# Side-chain requirements of a nanobody interface with an Aggregatibacter chaperone

The site on this Aggregatibacter molecular chaperone posed a problem of mixed chemistry. Methionine, phenylalanine and proline offered nonpolar surface, but lay among histidines and acidic residues, which are costly to bury without polar partners. A nanobody had to accommodate both kinds of side chain across strands and loops.

Target sequence: MQRICKTLFFMTALLPFGVMAKVSVTNPTIIATQQAGEPSAIFMELHNSDNQAVNLAMVQSSQPANLVLHGTQNGKMITTTGIEIPAKGNVQLKPGGLHIMVFDSAKVLRAGERFPLTLMFDNGEKVAVDAAIVGH

Starting nanobody sequence: QVQLVESGGGLVQAGGSLRLSCAASGSISSINVMGWYRQAPGKERELVAAIDSASGKTYYADSVKGRFTISRDNAKNTVYLQMNSLKPEDTAVYYCAAYFFASIAIYWGQGTQVTVSS

Predicted structure:
């Protein structure tokens, strides 16, 4: 009669695995400005890898500015309280559609520089993004 | 395909008030932002105030905060700049502007002169 007593203590990995958000961002861009305070817009693609829909509820930046979610309804620009990304789906923020409006930017937005963003989702996740400042 | 027509400029003594108007016509439903710039002789054009068409959020240059108020009448597609406590340094040509991010374009009015005498 063989009895194997396994007292092998399984050591958990020493390195903390970084928390990966369920939403990824591609091609984040922001329109360059000529002077501080000029309005601008942020465009991007949002991809949800989760099996549940998530809502982009808020955006903010470490660079002082007012950021507002905009959508369209019947060809008219409107504010929105959130942008839903379907389960396993994607959403585009693009010219003439959904976008993030930038107001009261403290600095000139210079082409070739980056604009830091934090996207805040209703599932409690935050996604840090550096938008490329483009155009002129 | 937007036309902007300013009115309300003129001569006023320091401490006085003026109200500028900018009527927009044409393809106005896609305007993202309307605002006012000014340009004094020998200076670059500077942004004075702006209002977001959808949210109504506003921007003011530091030099005019507390004195100037931008507002919009959506039914008339008109933007106003109420200018109070005017100073000689507010003397400039004031231009209405409309921003379109769908086409990455800015449309300009012809400008209206504001002169503040001491």
């Amino acid at each position: 009669m063989q009895r194997i007593c396994k007292t092998l203590f399984f050591m958990t990995a020493l390195l903390p695995f970084g928390v990966m958000a369920k939403v990824s961002v591609t091609n984040p861009t922001i329109i360059a400005t000529q002077q501080a305070g000029e309005p601008s817009a942020i465009f991007m693609e949002l991809h949800n890898s989760d099996n549940q829909a998530v809502n982009l509820a808020m955006v903010q930046s470490s660079q002082p500015a007012n950021l507002v979610l905009h959508g369209t309804q019947n060809g008219k620009m409107i504010t929105t309280t959130g942008i839903e990304i379907p389960a396993k789906g994607n959403v585009q923020l693009k010219p003439g559609g959904l976008h993030i409006m930038v107001f009261d930017s403290a600095k000139v937005l210079r082409a070739g520089e980056r604009f830091p963003l934090t996207l805040m989702f209703d599932n409690g996740e935050k996604v840090a993004v550096d938008a490329a400042i483009v155009g002129h | 395909q937007v036309q902007l027509v300013e009115s309300g400029g003129g001569l006023v003594q320091a401490g006085g008030s003026l109200r500028l108007s900018c009527a927009a016509s044409g393809s106005i439903s896609s305007i993202n932002v309307m605002g006012w710039y000014r340009q004094a002789p020998g200076k670059e054009r500077e942004l004075v105030a702006a209002i977001d068409s959808a949210s109504g959020k506003t921007y003011y240059a530091d030099s005019v905060k507390g004195r100037f108020t931008i507002s919009r009448d959506n039914a008339k597609n008109t933007v106003y700049l109420q200018m109070n406590s005017l100073k000689p340094e507010d003397t400039a040509v004031y231009y209405c502007a409309a921003y379109f991010f769908a086409s990455i374009a800015i449309y300009w009015g012809q400008g209206t002169q504001v002169t503040v005498s001491s």

All structures and effects on binding described here were computed predictions, not laboratory measurements. Residues were numbered sequentially along each chain, without an antibody numbering scheme, and belong to the binder unless marked as the target's. Each mutant was made from the running best, initially the starting design, and compared with it.

## The CDR2 and CDR3 contact surfaces

For A54S/S55M/F101N/I104K, the prediction was far worse binding. The mutant could not be placed reliably on the target. Phe101 had packed against target Pro39, Ser40, Ala41 and Met101, and Ile104 against target Ile31, so polar replacements plausibly removed useful hydrophobic contact. The CDR2 changes, near target Met77 and Thr79, may also have contributed.

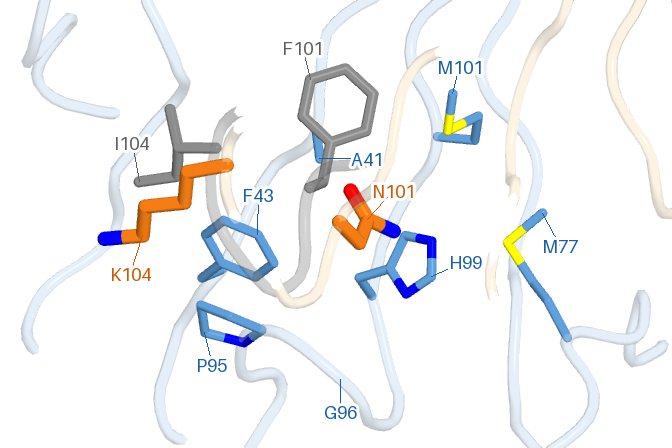
F101N/I104K overlaid on the earlier pose near target Ala41, Phe43 and Met101, with old side chains gray, new ones orange and target residues blue. These views use one predicted model apiece and draw its polar contacts as dashes; the text follows the consensus of the predictions, so the two can differ.

Binding was modelled for D52L/K57V/Y99M, which hurt it severely. No dependable bound arrangement emerged. Asp52 had hydrogen-bonded to target His70 and Tyr99 to target Glu38, bonds that leucine and methionine could not reproduce. Valine also offered less reach than Lys57 toward target Val68 and Phe103.

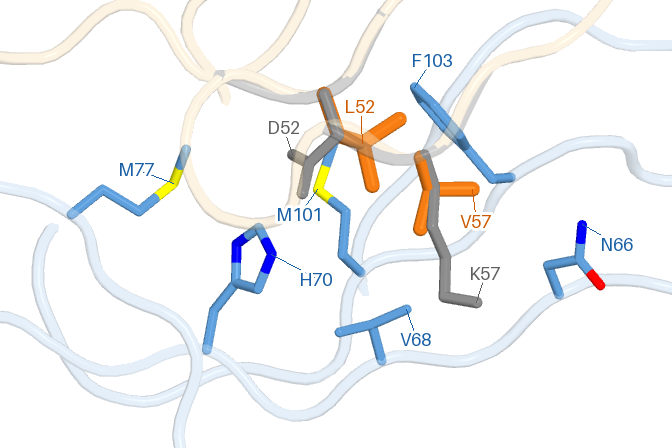
D52L/K57V overlaid on the earlier pose beside target Val68, His70 and Phe103.

The predicted outcome of I51P/Y99L for engagement of the target was a large loss. The binding geometry became uncertain. Leucine lacked the hydroxyl that Tyr99 had offered target Glu38. Ile51 had only grazed target Phe103, so any harm from proline more likely arose from distorting the binder's backbone.

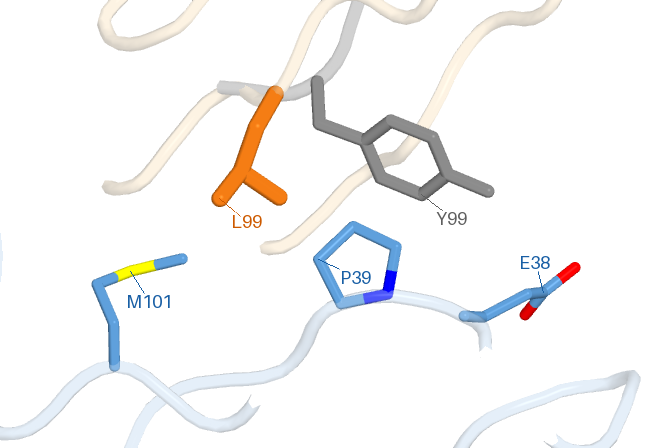
Y99L with target Glu38, Pro39 and Met101.

With A54N/A102L in place, computed binding was far weaker than for the running best. Ala54 had rested on target Met77 and Ile78, while Ala102 had lightly touched target Pro95 and Gly96. A polar amide may have suited the first patch poorly, or leucine crowded the second, but no reliable complex was available to distinguish these explanations.

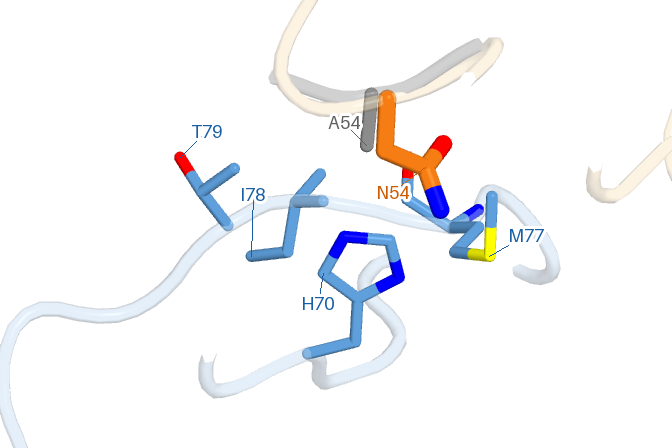
A54N superimposed on the earlier pose near target His70, Met77, Ile78 and Thr79.

In short, V33I/S53Y/Y99D was expected to bind far worse. The mutant had no well-defined placement. Aspartate put a negative charge where Tyr99 had bonded to target Glu38, suggesting repulsion. Added bulk may also have mattered, both at Val33, which had contacted target Pro39, Met101 and Phe103, and at Ser53, beside target Met77.

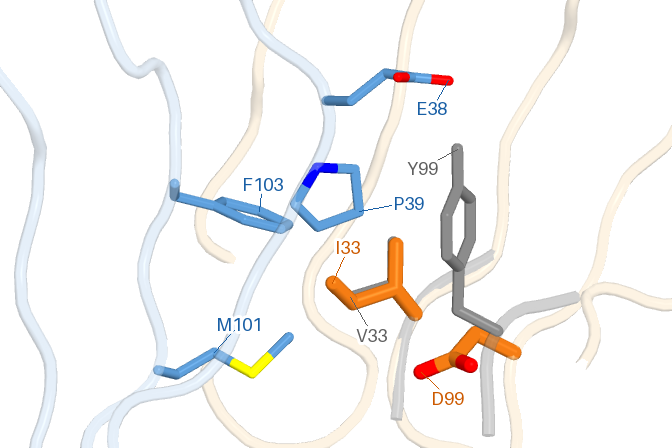
V33I/Y99D superimposed on the earlier pose with target Glu38, Pro39, Met101 and Phe103.

Evaluation of D52Y/Y99W indicated that it hurt predicted binding. Tyr52 gave up the aspartate's hydrogen bond to target His70 and lay against target Pro39, Met101 and Phe103, apparently displacing Val33 from the latter two. Trp99 still met target Pro39 but made no bond to target Glu38. Either change could have been responsible.

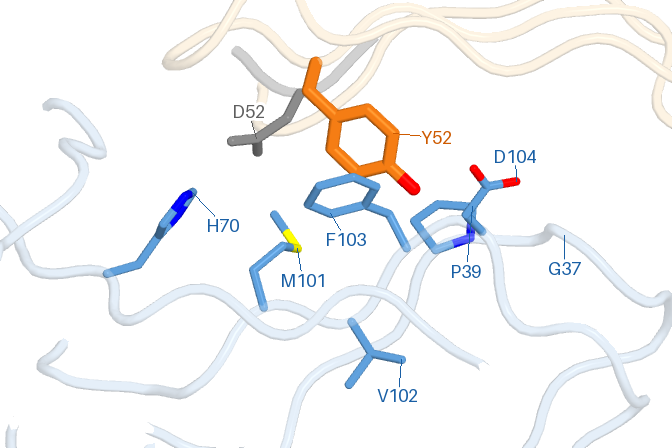
D52Y among target Pro39, His70, Met101 and Phe103.

The computed outcome of A50G/A54Y/Y59V/F101Y was a large loss of binding. No trustworthy complex was obtained. Tyrosine may have been too bulky at position 54, beside target Met77 and Ile78, or too polar in place of Phe101. Valine probably covered less of target Gly37 and Asp104 than Tyr59 had, while Ala50 had only skimmed target Phe103. The starting design remained the running best.

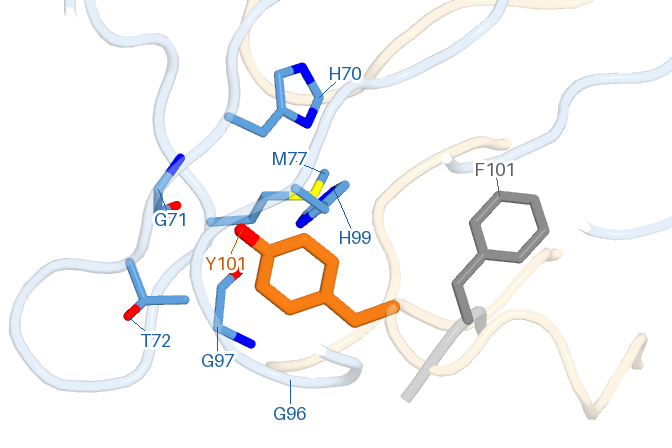
F101Y overlaid on the earlier pose near target His70, Met77, Gly96 and His99.

## CDR1 and its neighboring loops

With I31Y/Y99W in place, predicted binding was stronger than for the running best, and both changes were carried forward. Tyr31, like the isoleucine before it, only brushed target Met77, although nearby Ser29 gained contact with target Lys76. Trp99 stayed on target Pro39 while losing the hydrogen bond to target Glu38. The broader ring may have stacked better on proline, but the contacts did not clearly explain the gain. The presence of Y99W here pointed to D52Y as the likelier liability in D52Y/Y99W.

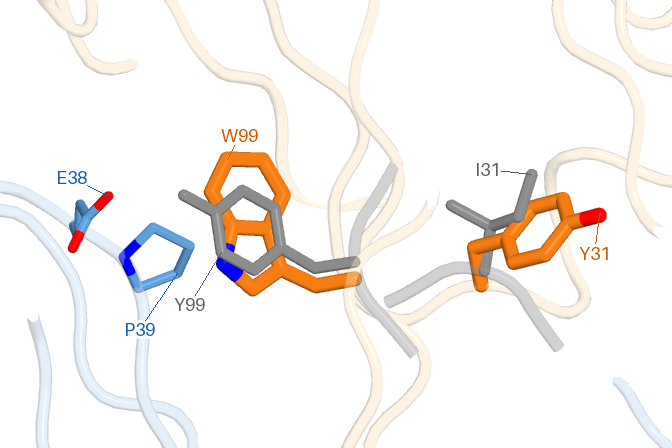
I31Y/Y99W, shown with target Glu38 and Pro39.

For N32D/V33A/A54L/I106R, the prediction was better binding, and this mutant became the running best. Asp32 kept the asparagine's hydrogen bond to target His99 and added one to target His70. Arg106 formed a salt bridge with target Glu38, whereas isoleucine had made no consistent contact. Leu54 brought a larger nonpolar side chain to the same target His70, Met77, Ile78 and Thr79, and Ala33 retained target Pro39 but left target Phe103. Ser30 also gained a hydrogen bond to the backbone of target Met77. Better polar pairing and fuller packing plausibly combined, though no change was isolated.

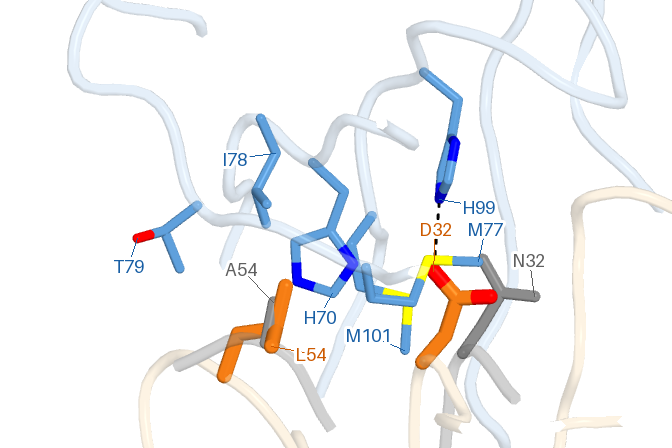
N32D/A54L with target His70, Met77, Ile78 and His99.

Binding was computed for Y31H/F101R, which hurt it. Phe101 had sat against target Pro39, Ser40, Ala41, His99 and Met101, whereas Arg101 left this patch and merely grazed target Pro95 and Gly96, perhaps because its charge was costly to bury. His31 made no persistent contact, and Ser30, Asp32 and Phe100 all lost interactions with target Met77.

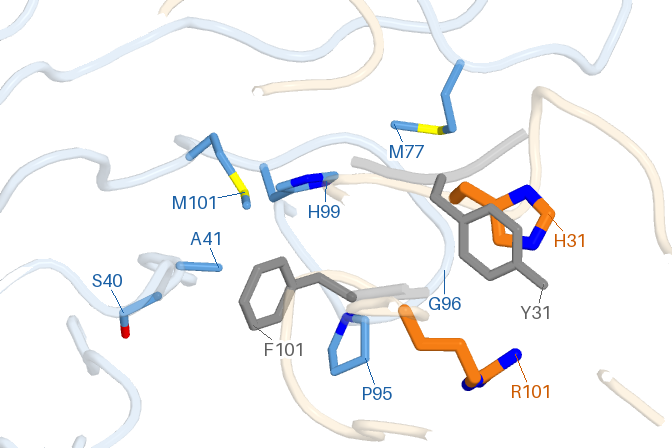
Y31H/F101R with target Ala41, Met77, Pro95, Gly96 and Met101.

## CDR2 and CDR3 along the target strands

The modelled outcome of I51F/Y59I/F101W/R106K was essentially no change in binding, and the running best was retained. Trp101 occupied the same patch as phenylalanine, and Lys106 preserved the salt bridge to target Glu38. Ile59 still covered target Gly37 and Asp104 and added target Phe103, which Phe51 scarcely reached. Some contacts were lost elsewhere, including that of Leu54 with target Thr79. The changes appeared tolerated, although opposing effects could have cancelled.

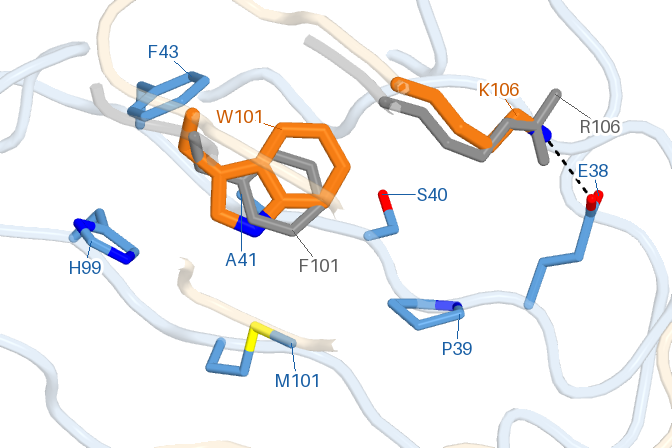
F101W/R106K with target Glu38, Pro39, Ala41 and Met101.

With S29Y/L54W/S55I/A102L in place, binding was predicted to be weaker than for the running best. Trp54 lost the leucine's contact with target Ile78, and Leu102 touched target Gly96 without the backbone hydrogen bond that alanine had made. Tyr29 found no stable partner, and Ile55 simply remained on target Val68. The added bulk seemed to disturb the fit more than extend it.

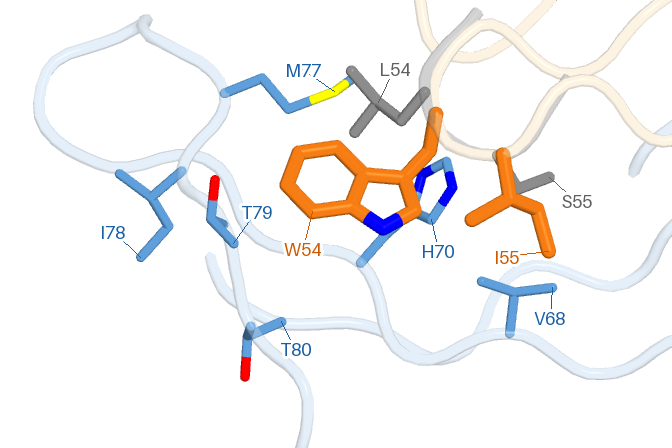
L54W/S55I beside target Val68, His70, Met77, Ile78 and Thr79.

In brief, K57T/F101M/S103T was expected to bind better, and all three changes were kept. Thr57 remained on target Asn66 and exchanged target Val68 for target Phe103. Binder Met101 contacted target Ser40, Ala41 and Met101, a narrower footprint than phenylalanine's, while Thr103, like serine, hardly touched target His136. Ala33 regained target Phe103 and Ala50 shifted onto target Pro39, but the hydrogen bonds from Ser30 and Ala102 disappeared. Flexible methionine and compact threonine may have let the interface settle, though the contacts alone did not account for the gain.

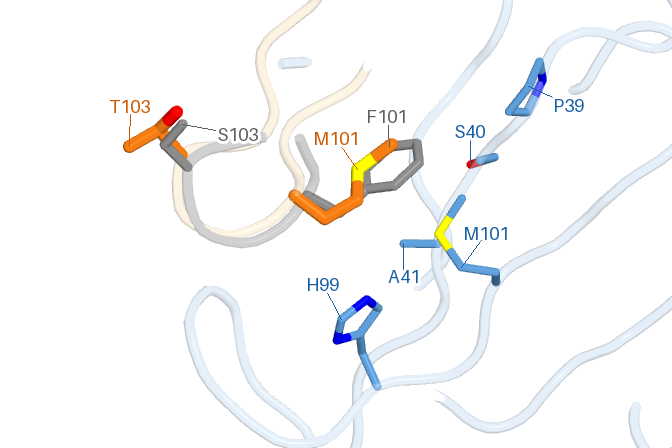
F101M/S103T near target Ser40, Ala41, His99 and Met101.

Binding was next modelled for D32I/L54H/S55W/T57L, which weakened it. Ile32 lost the hydrogen bonds to target His70 and His99, retaining only contact with target Met101, and His54 no longer reached target Ile78 or Thr79. Trp55 gained a hydrogen bond to the backbone of target Leu69, and Leu57 traded target Asn66 for target Val68. These additions apparently could not offset the losses around the histidines and Leu54's former patch.

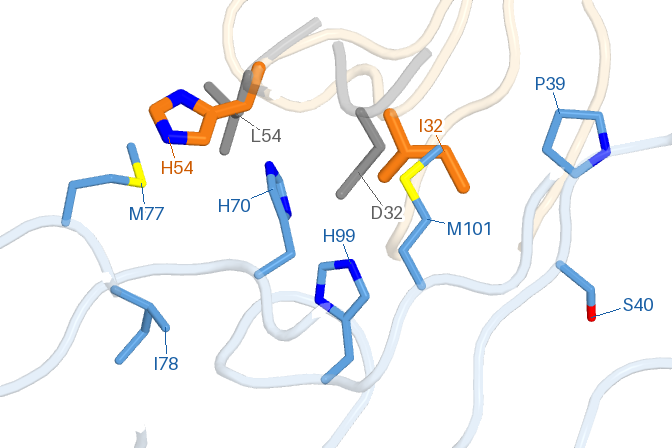
D32I/L54H with target His70, Met77, Ile78 and His99.

## The surface around target Pro39 and Phe103

The predicted outcome of W99Y/T103S for engagement of the target was a large loss. Both changes restored starting residues. Tyr99 still lay on target Pro39, without recovering its original bond to target Glu38, and Ser103 lost only a marginal contact with target His136. Such small differences did not explain the size of the effect. Because earlier running bests had tolerated Ser103, removal of tryptophan was the more probable cause.

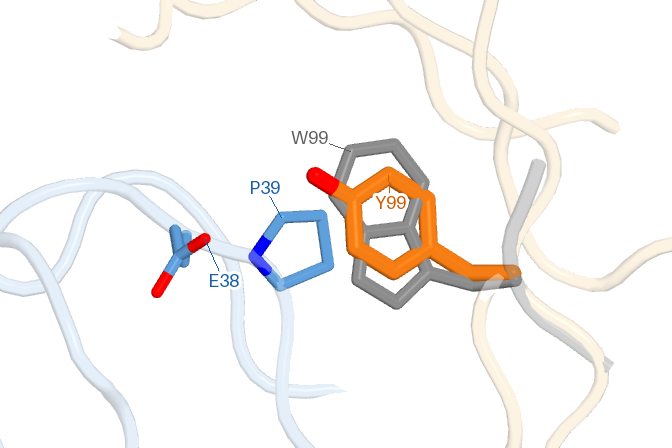
W99Y beside target Glu38 and Pro39.

With A33G/L54T in place, modelled binding was weaker than for the running best. Gly33 lost the alanine's packing against target Pro39 and Phe103, and Ala50 also left target Pro39. Thr54 stayed on the leucine's patch and hydrogen-bonded to target His70 and Thr79. A cavity or extra flexibility at position 33, or reduced nonpolar burial at position 54, may have outweighed those bonds.

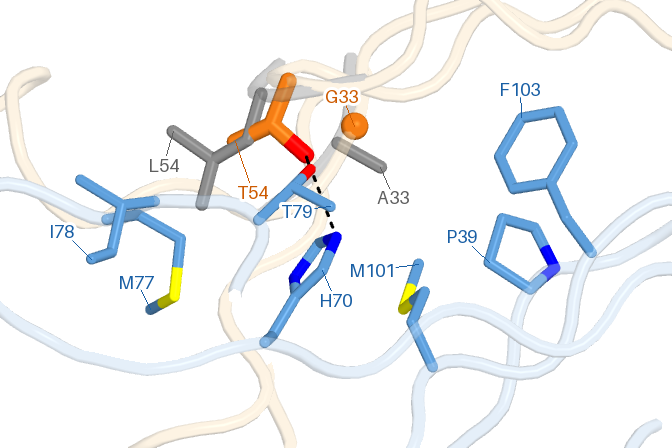
A33G/L54T with target Pro39, His70, Thr79 and Phe103.

For I51F/Y59H, the prediction was worse binding. His59 kept the tyrosine's partners, added target Phe103 and hydrogen-bonded to target Asp104, while Phe51 remained peripheral. However, Ala33 lost target Phe103 and Ala50 lost target Pro39, suggesting that the new contacts came at the expense of central packing.

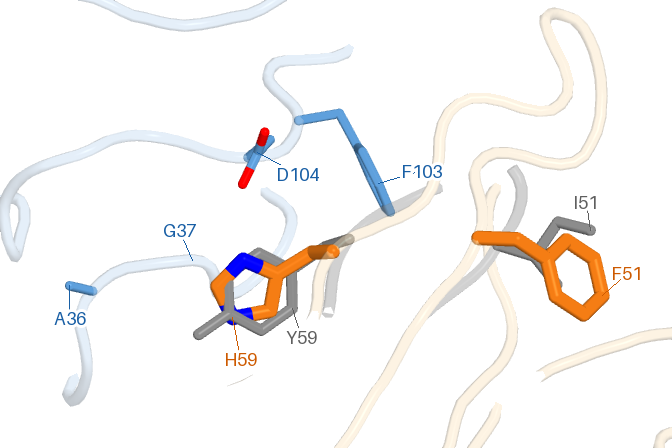
I51F/Y59H near target Gly37, Phe103 and Asp104.

## The interface as a whole

The overall best design was the mutant that introduced K57T/F101M/S103T. In all it carried I31Y/N32D/V33A/A54L/K57T/Y99W/F101M/S103T/I106R, and it was predicted to bind far better than the start, with a confidently modelled interface.

Final nanobody sequence: QVQLVESGGGLVQAGGSLRLSCAASGSISSYDAMGWYRQAPGKERELVAAIDSLSGTTYYADSVKGRFTISRDNAKNTVYLQMNSLKPEDTAVYYCAAWFMATIARYWGQGTQVTVSS

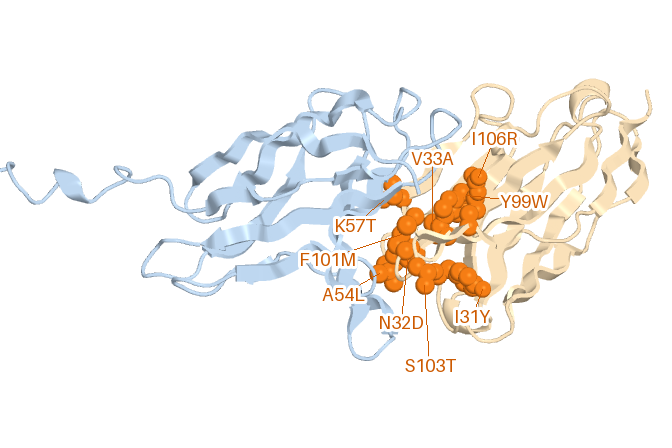
The final complex, with the target pale blue, the binder pale orange and side chains that differ from the start as orange spheres.

Because every mutant combined changes, the preferences of individual positions remained inferences. For the polar part of the site, the predictions favored Asp32 against target His70 and His99, Asp52 against target His70, and a positive charge at position 106, arginine or possibly lysine, opposite target Glu38. The unchanged framework added hydrogen bonds from Tyr37 to target Glu38 and from the backbones of Arg45 and Leu47 to target Gln35.

For packing, they favored Trp99 on target Pro39, a medium-sized aliphatic Leu54 on target Met77 and Ile78, and a small Ala33 against target Pro39 and Phe103. Position 101 appeared to need a hydrophobic side chain, with methionine in the best design and phenylalanine or tryptophan tolerated. Thr57, Tyr59 and Ile104 completed the contact surface.

The predictions disfavored mutants that replaced either aspartate with a hydrophobic or aromatic residue, removed the ring at position 99, put asparagine, tyrosine or arginine at position 101, or made position 54 polar or aromatic. New hydrogen bonds were not favored when they came with a loss of packing on target Pro39 and Phe103.